# A VHH Against a PIN-Family Toxin Component: A Case Study in Helical Surface Recognition

## The two chains and the site

The target was a putative PIN-family toxin component of a toxin-antitoxin system from Thermococcus sp.; the sequence may represent one domain of it.

Target sequence: MKVVLDTNVVLGALIKPNGLASLLVRALDRERLVNYTSEDALTELSLKVAILQENERLSPTWKKTLAHFIAASEIVSPLHRFEICRDADDDKWLEIAYEAKADFILTWDRIFWI

The binder was a nanobody (VHH), numbered here sequentially along the chain.

Starting binder sequence: QVQLVESGGGSVQAGGSLRLSCAASGNTDDLDDMGWFRQGPGKEREGVASINLVLKRTYYTDSVKGRFTISQDNAKNTIYLQMNSLKPEDTAMYFCAGSDRFAPPPLLVGAYAYWGRGTQVTVSS

Folding the sequences together gives this model.
Amino acid sequence: MKVVLDTNVVLGALIKPNGLASLLVRALDRERLVNYTSEDALTELSLKVAILQENERLSPTWKKTLAHFIAASEIVSPLHRFEICRDADDDKWLEIAYEAKADFILTWDRIFWI
Amino acid sequence: QVQLVESGGGSVQAGGSLRLSCAASGNTDDLDDMGWFRQGPGKEREGVASINLVLKRTYYTDSVKGRFTISQDNAKNTIYLQMNSLKPEDTAMYFCAGSDRFAPPPLLVGAYAYWGRGTQVTVSS
Repeated sequence: MKVVLDTNVVLGALIKPNGLASLLVRALDRERLVNYTSEDALTELSLKVAILQENERLSPTWKKTLAHFIAASEIVSPLHRFEICRDADDDKWLEIAYEAKADFILTWDRIFWI
Repeated sequence: QVQLVESGGGSVQAGGSLRLSCAASGNTDDLDDMGWFRQGPGKEREGVASINLVLKRTYYTDSVKGRFTISQDNAKNTIYLQMNSLKPEDTAMYFCAGSDRFAPPPLLVGAYAYWGRGTQVTVSS
């Protein structure tokens, strides 16, 4: 099963070690779940993790969780640009999902079915 | 308390190759980013290549892209710089550097807190 986790789901896993997001990240590579990401998505993640680190909001195990997320993810370089979402920052998740032929995009408040 | 030790420097003719190594020891769990910097005679220290040890993202200064490759070996707390197609302009003291900041501005000297003593690379024409 091919999925795309948005940045806020990944950040949730780094903040709360026993929450639902942490369970999803730990399930990557083990439950036949493969995550797909992009350089743009990793740039957004990296900046937000740095902010959380400065504010001491990260769990003690955050590096292990992030390292697992990276190891269990494939990086794609989307060839197509979309202008579909109400929030333009969300177009990159559709672009990743299109390039990877992902089955789902996972966010905190919804699942985007493809 | 991180110590960085470079090795693999030396003399080579233009067009040749060298591989630099940097071994980290001490409180290495606090390192999030490592890189290579160089300083030629009478020049300021400049960034060459860096790697985020968590994200595995790499950065290169323009003058080395396609010729130099940074890599890591997590099991040995070691990074490498493979230098191919060397030019006389690459002659410099090469320094390993480390940062305990997650995602520091890449290749910026002031963003790195830990430094090795350096290893000399000399490229003759």

Nothing below was measured at the bench: structures and outcomes alike are computed.

The site lay on helices of the target. Leu42, Leu45, Val49, Ala50, Trp62, Leu66 and Ile70 gave it a largely hydrophobic character, while Ser46, Gln53 and Lys63 added polar and charged points. In the starting model, the binder's Phe102 (CDR3) sat against target residues Ser46, Val49, Ala50, Trp62 and Leu66, and its backbone hydrogen-bonded to Gln53. From CDR2, Val54 and Leu55 covered Leu66, with Leu55 also reaching Ser46 and Ile70; Arg57 paired with Glu39 and lay on Leu42 and Thr43. From CDR1, Asp32 formed a salt bridge with Lys63, and the backbone of Asp29 hydrogen-bonded to the same lysine. This binder was the first reference.

## CDR1 and CDR3: residue 32 and residues 100 to 103

The first candidate combined D32E in CDR1 with D100T and A103Y in CDR3. Asp32 held the salt bridge with the target's Lys63; Asp100 and Ala103 only grazed Gln53 and Ser46. Relative to the reference, the trio was predicted to weaken the association with the target. The variant's placement was too uncertain to give new contacts. Added bulk at 103 may have been hard to accommodate, but the substitutions were not separated.

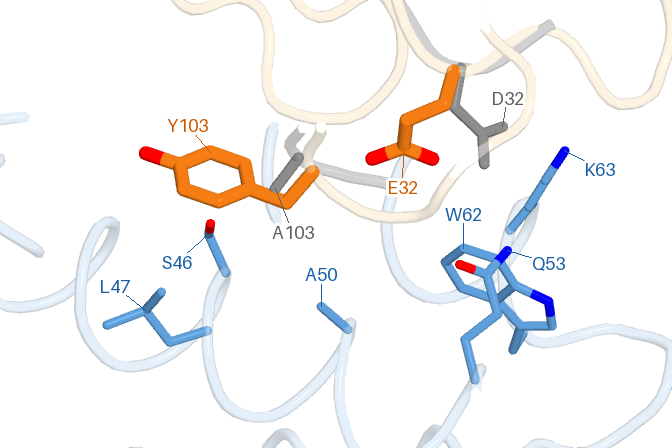
The substitutions A103Y and D32E, with the old side chains in gray, the new ones in orange and target residues including Ser46, Gln53, Trp62 and Lys63 in blue, the variant laid onto the earlier design's pose. Throughout, dashed lines are the polar contacts of just the one model drawn; the text follows the consensus of the predictions, so the two can differ.

The next candidate carried R101Y alone. Arg101, in CDR3, made only slight contact with the target's Gln53. With R101Y, the binder was predicted to hold the target less firmly. No reliable contacts could be assigned to Tyr101. The change exchanged a flexible, positively charged chain for an aromatic ring, which may have suited this polar spot less well.

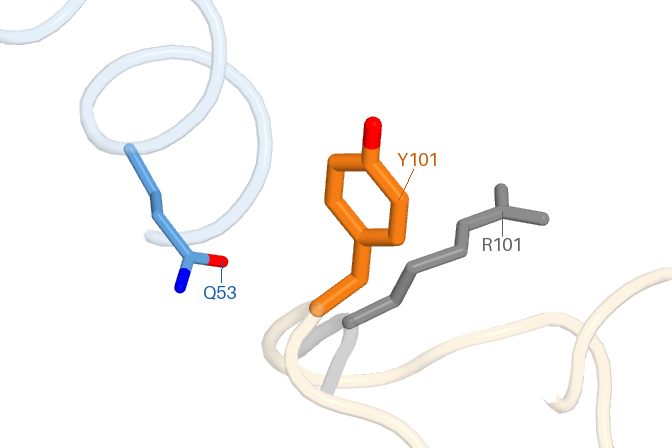
The substitution R101Y beside the target's Gln53.

A third candidate joined K56D in CDR2 to R101S and F102L in CDR3. Lys56 brushed the target's Ile70, Arg101 brushed Gln53, and Phe102 supplied the broad hydrophobic contact described above. With these three substitutions under evaluation, the resulting binder was predicted to be looser than the reference. Its pose was not trustworthy enough to describe. Loss of the aromatic ring at 102 was a plausible contributor, though this candidate could not establish it.

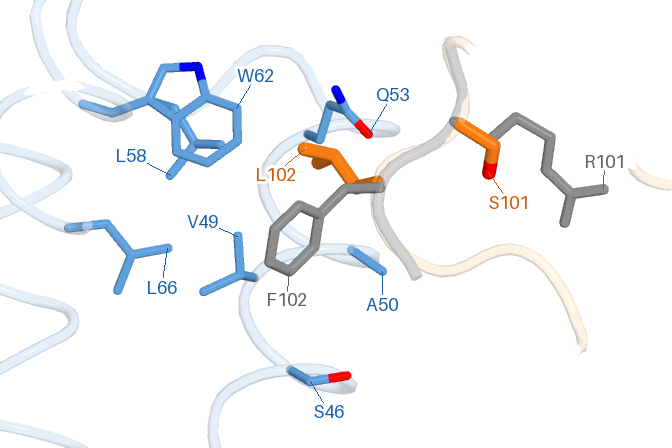
The substitutions F102L and R101S near target residues Ser46, Val49, Ala50, Gln53, Trp62 and Leu66, the variant laid onto the earlier design's pose.

F102L was then examined by itself, in the same reference. The phenylalanine being replaced covered Ser46, Val49, Ala50, Trp62 and Leu66 of the target, while its backbone bonded to Gln53. The F102L variant, too, was predicted to bind the target worse. Again, no firm contacts emerged for the new residue. Leucine is hydrophobic but lacks an aromatic face, so it probably covered this surface less completely.

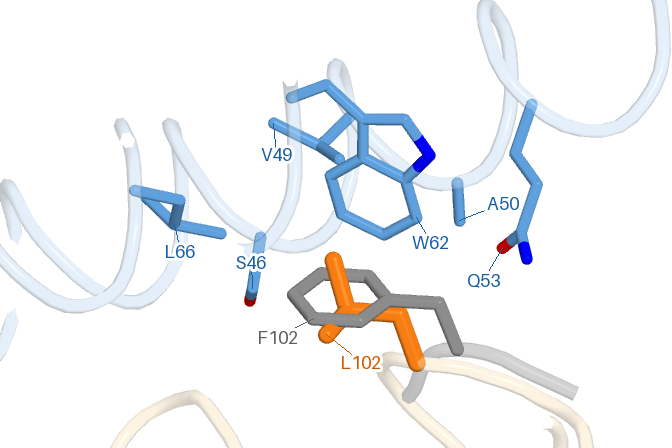
The substitution F102L near target residues Ser46, Val49, Ala50, Gln53, Trp62 and Leu66.

## CDR2: residues 54 and 55

Attention moved to CDR2 with V54I. Val54 rested on the target's Leu66. Flagging V54I: the variant was predicted to be tighter than the reference, and it became the new one. Ile54 kept the contact with Leu66 and extended to Trp62 and Lys63. The larger hydrophobic side chain probably buried more of the target's surface.

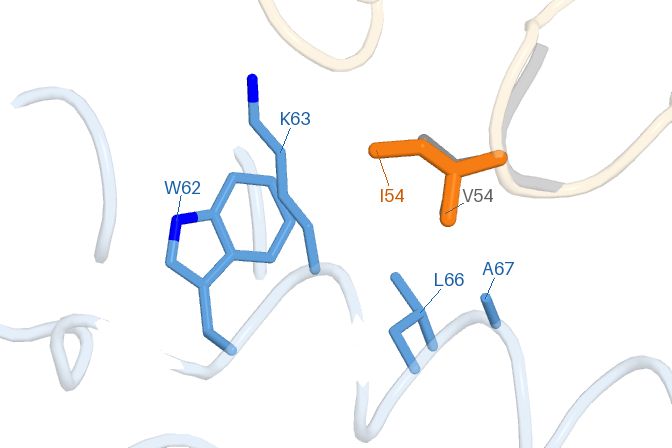
The substitution V54I near target residues Trp62, Lys63, Leu66 and Ala67.

With Ile54 in place, the neighboring position was tested through L55F. Leu55 lay against the target's Leu66 and Ile70. The L55F variant's grip on the target was predicted to be much looser than before. The phenylalanine could not be placed with confidence. A bulky, rigid ring may have fitted poorly where a leucine had been accommodated.

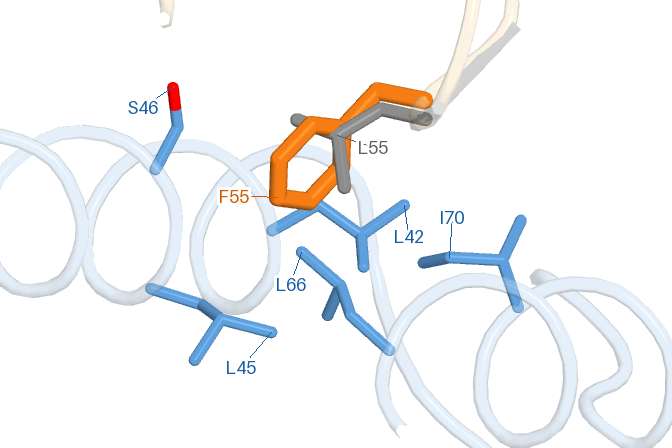
The substitution L55F near target residues Leu42, Leu45, Ser46, Leu66 and Ile70.

## CDR1: residues 29 to 33

The following candidate paired two CDR1 substitutions, D30N and L31Y, with F102Y in CDR3. Asp30 and Leu31 touched the target's Lys63 only lightly; Phe102 still filled its hydrophobic site and bonded to Gln53 through its backbone. Relative to the reference, the combination was predicted to weaken the association with the target severely. No dependable interface was modelled. Tyrosine keeps the aromatic ring but adds a polar hydroxyl, perhaps unwelcome among hydrophobic residues; the CDR1 changes may have contributed as well.

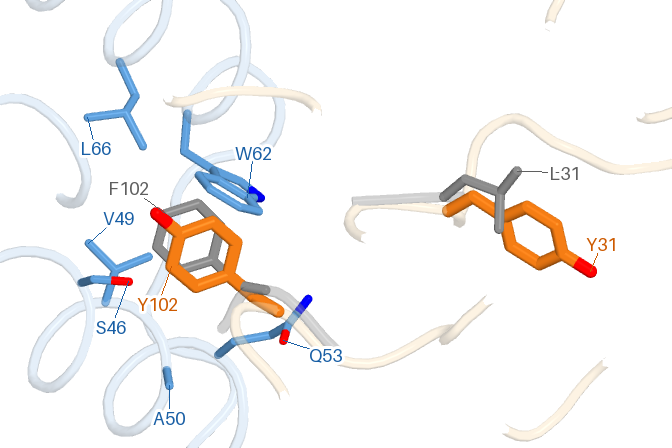
The substitutions F102Y and L31Y, with target residues Ser46, Val49, Ala50, Gln53, Trp62 and Leu66 drawn.

D29Q came next. Asp29 met the target's Lys63 through a backbone hydrogen bond. With D29Q, the binder was predicted to hold the target about as firmly as before, and the reference was left unchanged. Gln29 made the same backbone bond. Since the side chain took no part in that contact, its replacement plausibly mattered little.

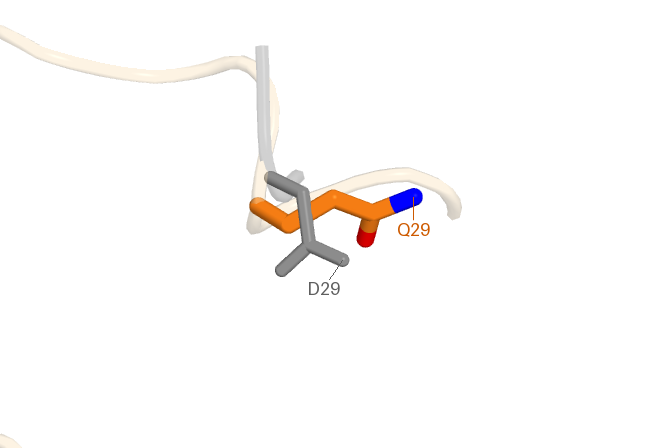
The substitution D29Q, with no target residue close enough to be drawn.

D33F was then introduced, again in CDR1. Asp33 had no lasting contact with the target. With D33F under evaluation, the resulting binder was predicted to be tighter than the reference, and Phe33 was carried forward. Phe33 made no lasting contact with the target either, so the interface does not explain the gain; an effect within the binder is possible but unproven.

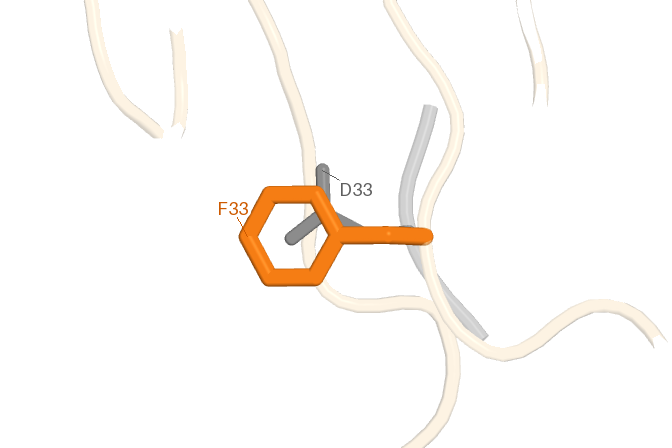
The substitution D33F, with no target residue close enough to be drawn.

## Where CDR2 and CDR3 converge: residues 54, 57, 100 to 102 and 104

The next candidate combined I54L in CDR2 with P104I and A113S in CDR3. Ile54 covered the target's Trp62, Lys63 and Leu66; Pro104 and Ala113 had no steady contact with the target. This triple variant was predicted to bind the target better, and all three substitutions entered the reference. Leu54 touched the same residues as Ile54, while Ile104 gained Leu47. Elsewhere, the backbone bond from Asp100 to Gln53 and the contact of Phe102 with Leu66 disappeared. The new hydrophobic contact at 104 may have outweighed those losses, but the substitutions were not tested apart.

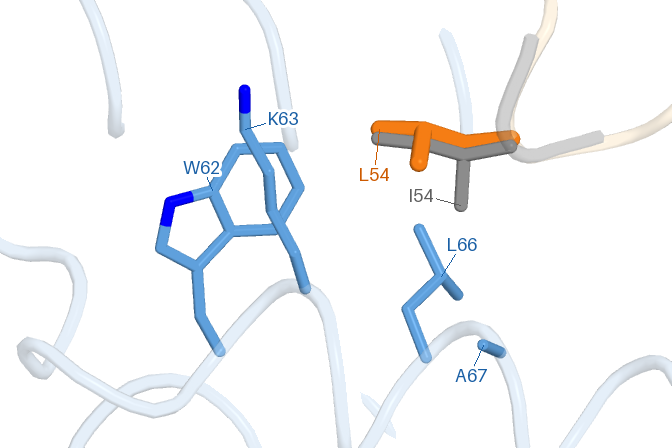
The substitution I54L near target residues Trp62, Lys63, Leu66 and Ala67.

L54I, R101K and F102L were then combined. In the reference, Leu54 lay on the target's Trp62, Lys63 and Leu66; the Arg101 side chain hydrogen-bonded to the backbone of Gln53; and Phe102 covered Ser46, Val49, Ala50 and Trp62. Flagging this trio: it was predicted to be far looser than the reference. No secure contacts were modelled. The missing aromatic ring at 102 again offered a likely partial reason, with the shares of the other changes unknown.

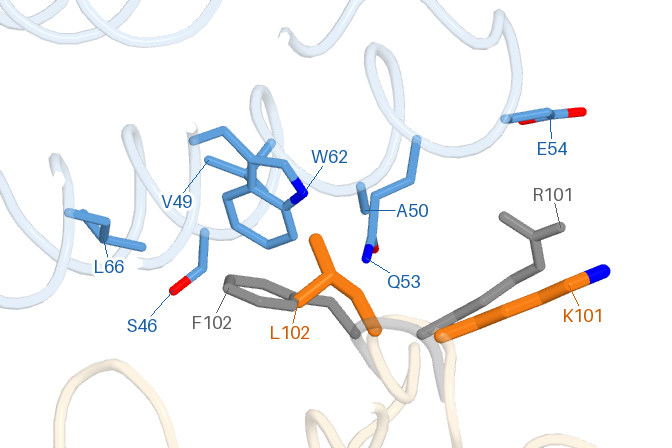
The substitutions F102L and R101K near target residues Ser46, Val49, Ala50, Gln53, Glu54, Trp62 and Leu66, the variant laid onto the earlier design's pose.

Another candidate brought together L31P in CDR1 and L54H and R57D in CDR2. Leu31 grazed the target's Lys63, Leu54 covered Trp62, Lys63 and Leu66, and Arg57 paired with Glu39 while lying on Leu42 and Thr43. The variant's grip on the target was predicted to be much looser than before. Its interface could not be modelled reliably. Asp57 would have placed a negative charge near the target's Glu39, a likely source of repulsion, although either companion could also have done harm.

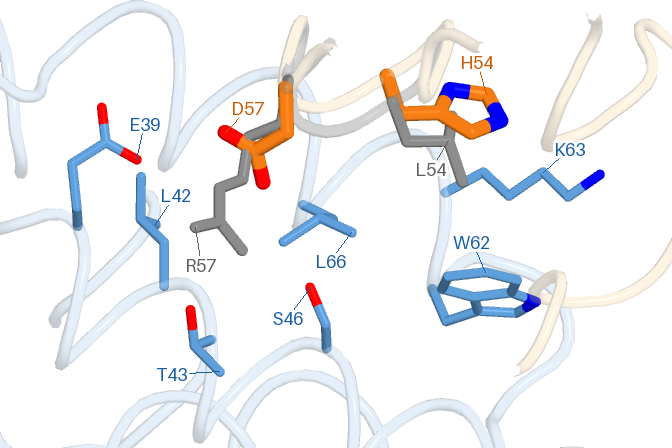
The substitutions R57D and L54H near target residues Glu39, Leu42, Thr43, Ser46, Trp62, Lys63 and Leu66, the variant laid onto the earlier design's pose.

D100E tested CDR3 with a single, conservative change. Asp100 made only marginal contact with the target's Gln53. Relative to the reference, D100E was predicted to weaken the association with the target. Glu100 met Gln53 just as marginally, so the contacts do not account for the decline.

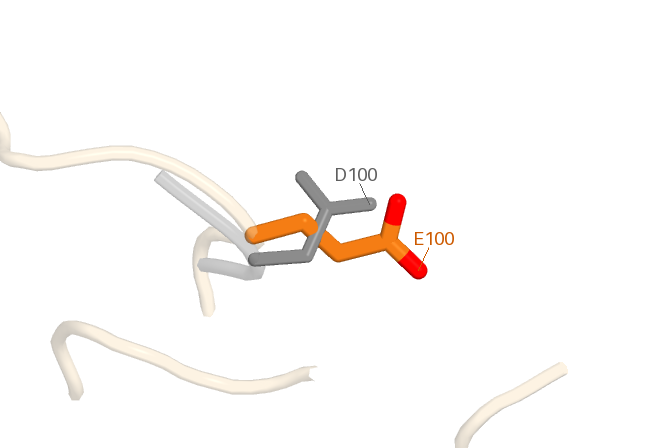
The substitution D100E, with no target residue close enough to be drawn.

## The edge of CDR2 and the CDR3 tip: residues 55, 57, 104 and 105

T28V in CDR1, R57V in CDR2 and P105D in CDR3 formed the next candidate. Thr28 and Pro105 had no steady contact with the target; Arg57 bonded to Glu39 and Thr43 and lay on Leu42 and Thr43. With these substitutions, the binder was predicted to hold the target more firmly, and all three were retained in the reference. Val57 kept Leu42 and Thr43 but gave up Glu39. Asn52 and Tyr59 gained hydrogen bonds to Ser46, and Leu55 reached Leu45; bonds from Asp29 to Lys63 and from Asp32 to Gln53 were lost, as was Leu54's contact with Trp62. A small hydrophobic residue at 57 probably suited Leu42, but the gain belonged to the set.

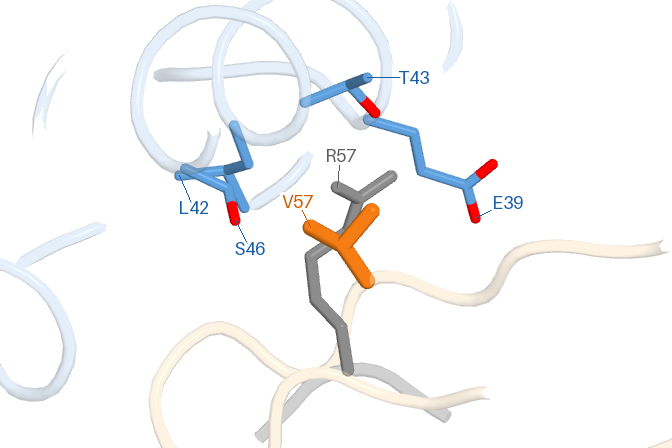
The substitution R57V near target residues Glu39, Leu42, Thr43 and Ser46.

L55A, V57T and I104V were next combined. Leu55 covered the target's Leu45, Ser46, Leu66 and Ile70; Val57 covered Leu42 and Thr43; Ile104 covered Leu47, Ala50 and Ile51. With the three under evaluation, the resulting binder was predicted to be far looser than the reference. No contacts could be assigned with assurance. The set trimmed hydrophobic bulk at 55 and 104 and added polarity at 57, which together probably reduced nonpolar burial.

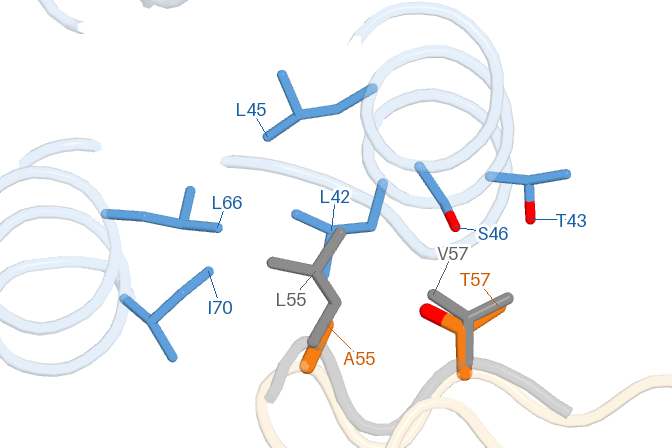
The substitutions L55A and V57T near target residues Leu42, Thr43, Leu45, Ser46, Leu66 and Ile70, the variant laid onto the earlier design's pose.

D30N and D32E in CDR1 were joined to I104D in CDR3. Asp30 grazed the target's Lys63, Asp32 formed its salt bridge with that lysine, and Ile104 lay on Leu47, Ala50 and Ile51. This variant was predicted to bind the target worse. Glu32 kept the salt bridge and added contacts with Gln53 and Trp62, and Leu54 gained Ala67. Asp104, however, retained only Leu47, and Tyr59 lost its bond to Ser46. A charged side chain probably suited the hydrophobic patch at 104 poorly, though the separate effects remain unresolved.

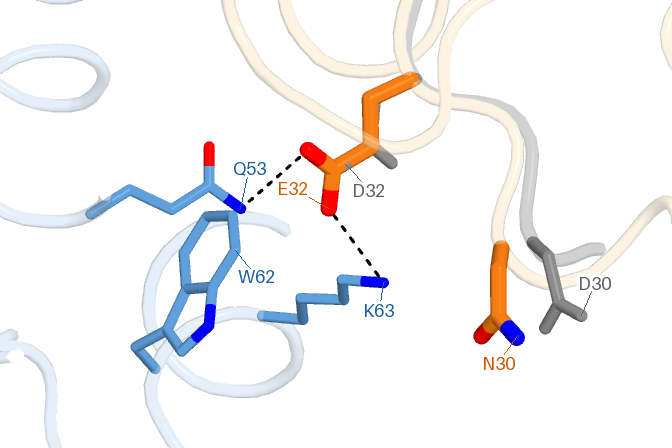
The substitutions D32E and D30N near target residues Gln53, Trp62 and Lys63.

## The resulting interface and its lessons

The best design was therefore the reference containing T28V, D33F, V54L, R57V, P104I, P105D and A113S, predicted to be a far tighter binder than the starting one.

Best binder sequence: QVQLVESGGGSVQAGGSLRLSCAASGNVDDLDFMGWFRQGPGKEREGVASINLLLKVTYYTDSVKGRFTISQDNAKNTIYLQMNSLKPEDTAMYFCAGSDRFAIDPLLVGAYSYWGRGTQVTVSS

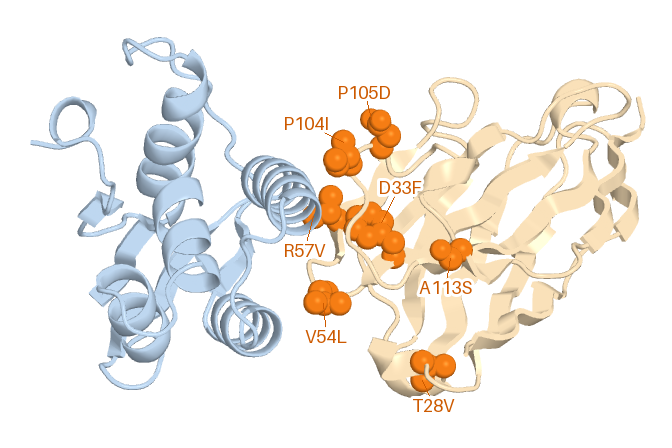
The whole complex, with the target in pale blue, the binder in pale orange and the side chains that differ from the start as orange spheres.

What this target appeared to want was a hydrophobic surface with a few well-placed polar contacts. The predictions favored phenylalanine at 102: leucine alone was worse, and tyrosine fared badly in company with other changes. They favored leucine at 55, where phenylalanine alone was far worse and alanine failed within a combination. At 54, isoleucine improved on valine; leucine was also accepted, but its own contribution was never isolated. Valine at 57 and isoleucine at 104 both arrived in successful sets, which supports hydrophobic side chains there without proving their individual value.

Around that core, the predictions favored keeping Asp32 opposite the target's Lys63, although glutamate there was tried only alongside other changes. They also favored arginine at 101 over tyrosine, and aspartate at 100 over glutamate, the latter without a clear contact-based reason. Position 29 tolerated glutamine, while Phe33 helped without touching the target. The changes to approach with caution were loss of the aromatic ring at 102, extra bulk at 55 and, more tentatively, acidic residues at 57 or 104.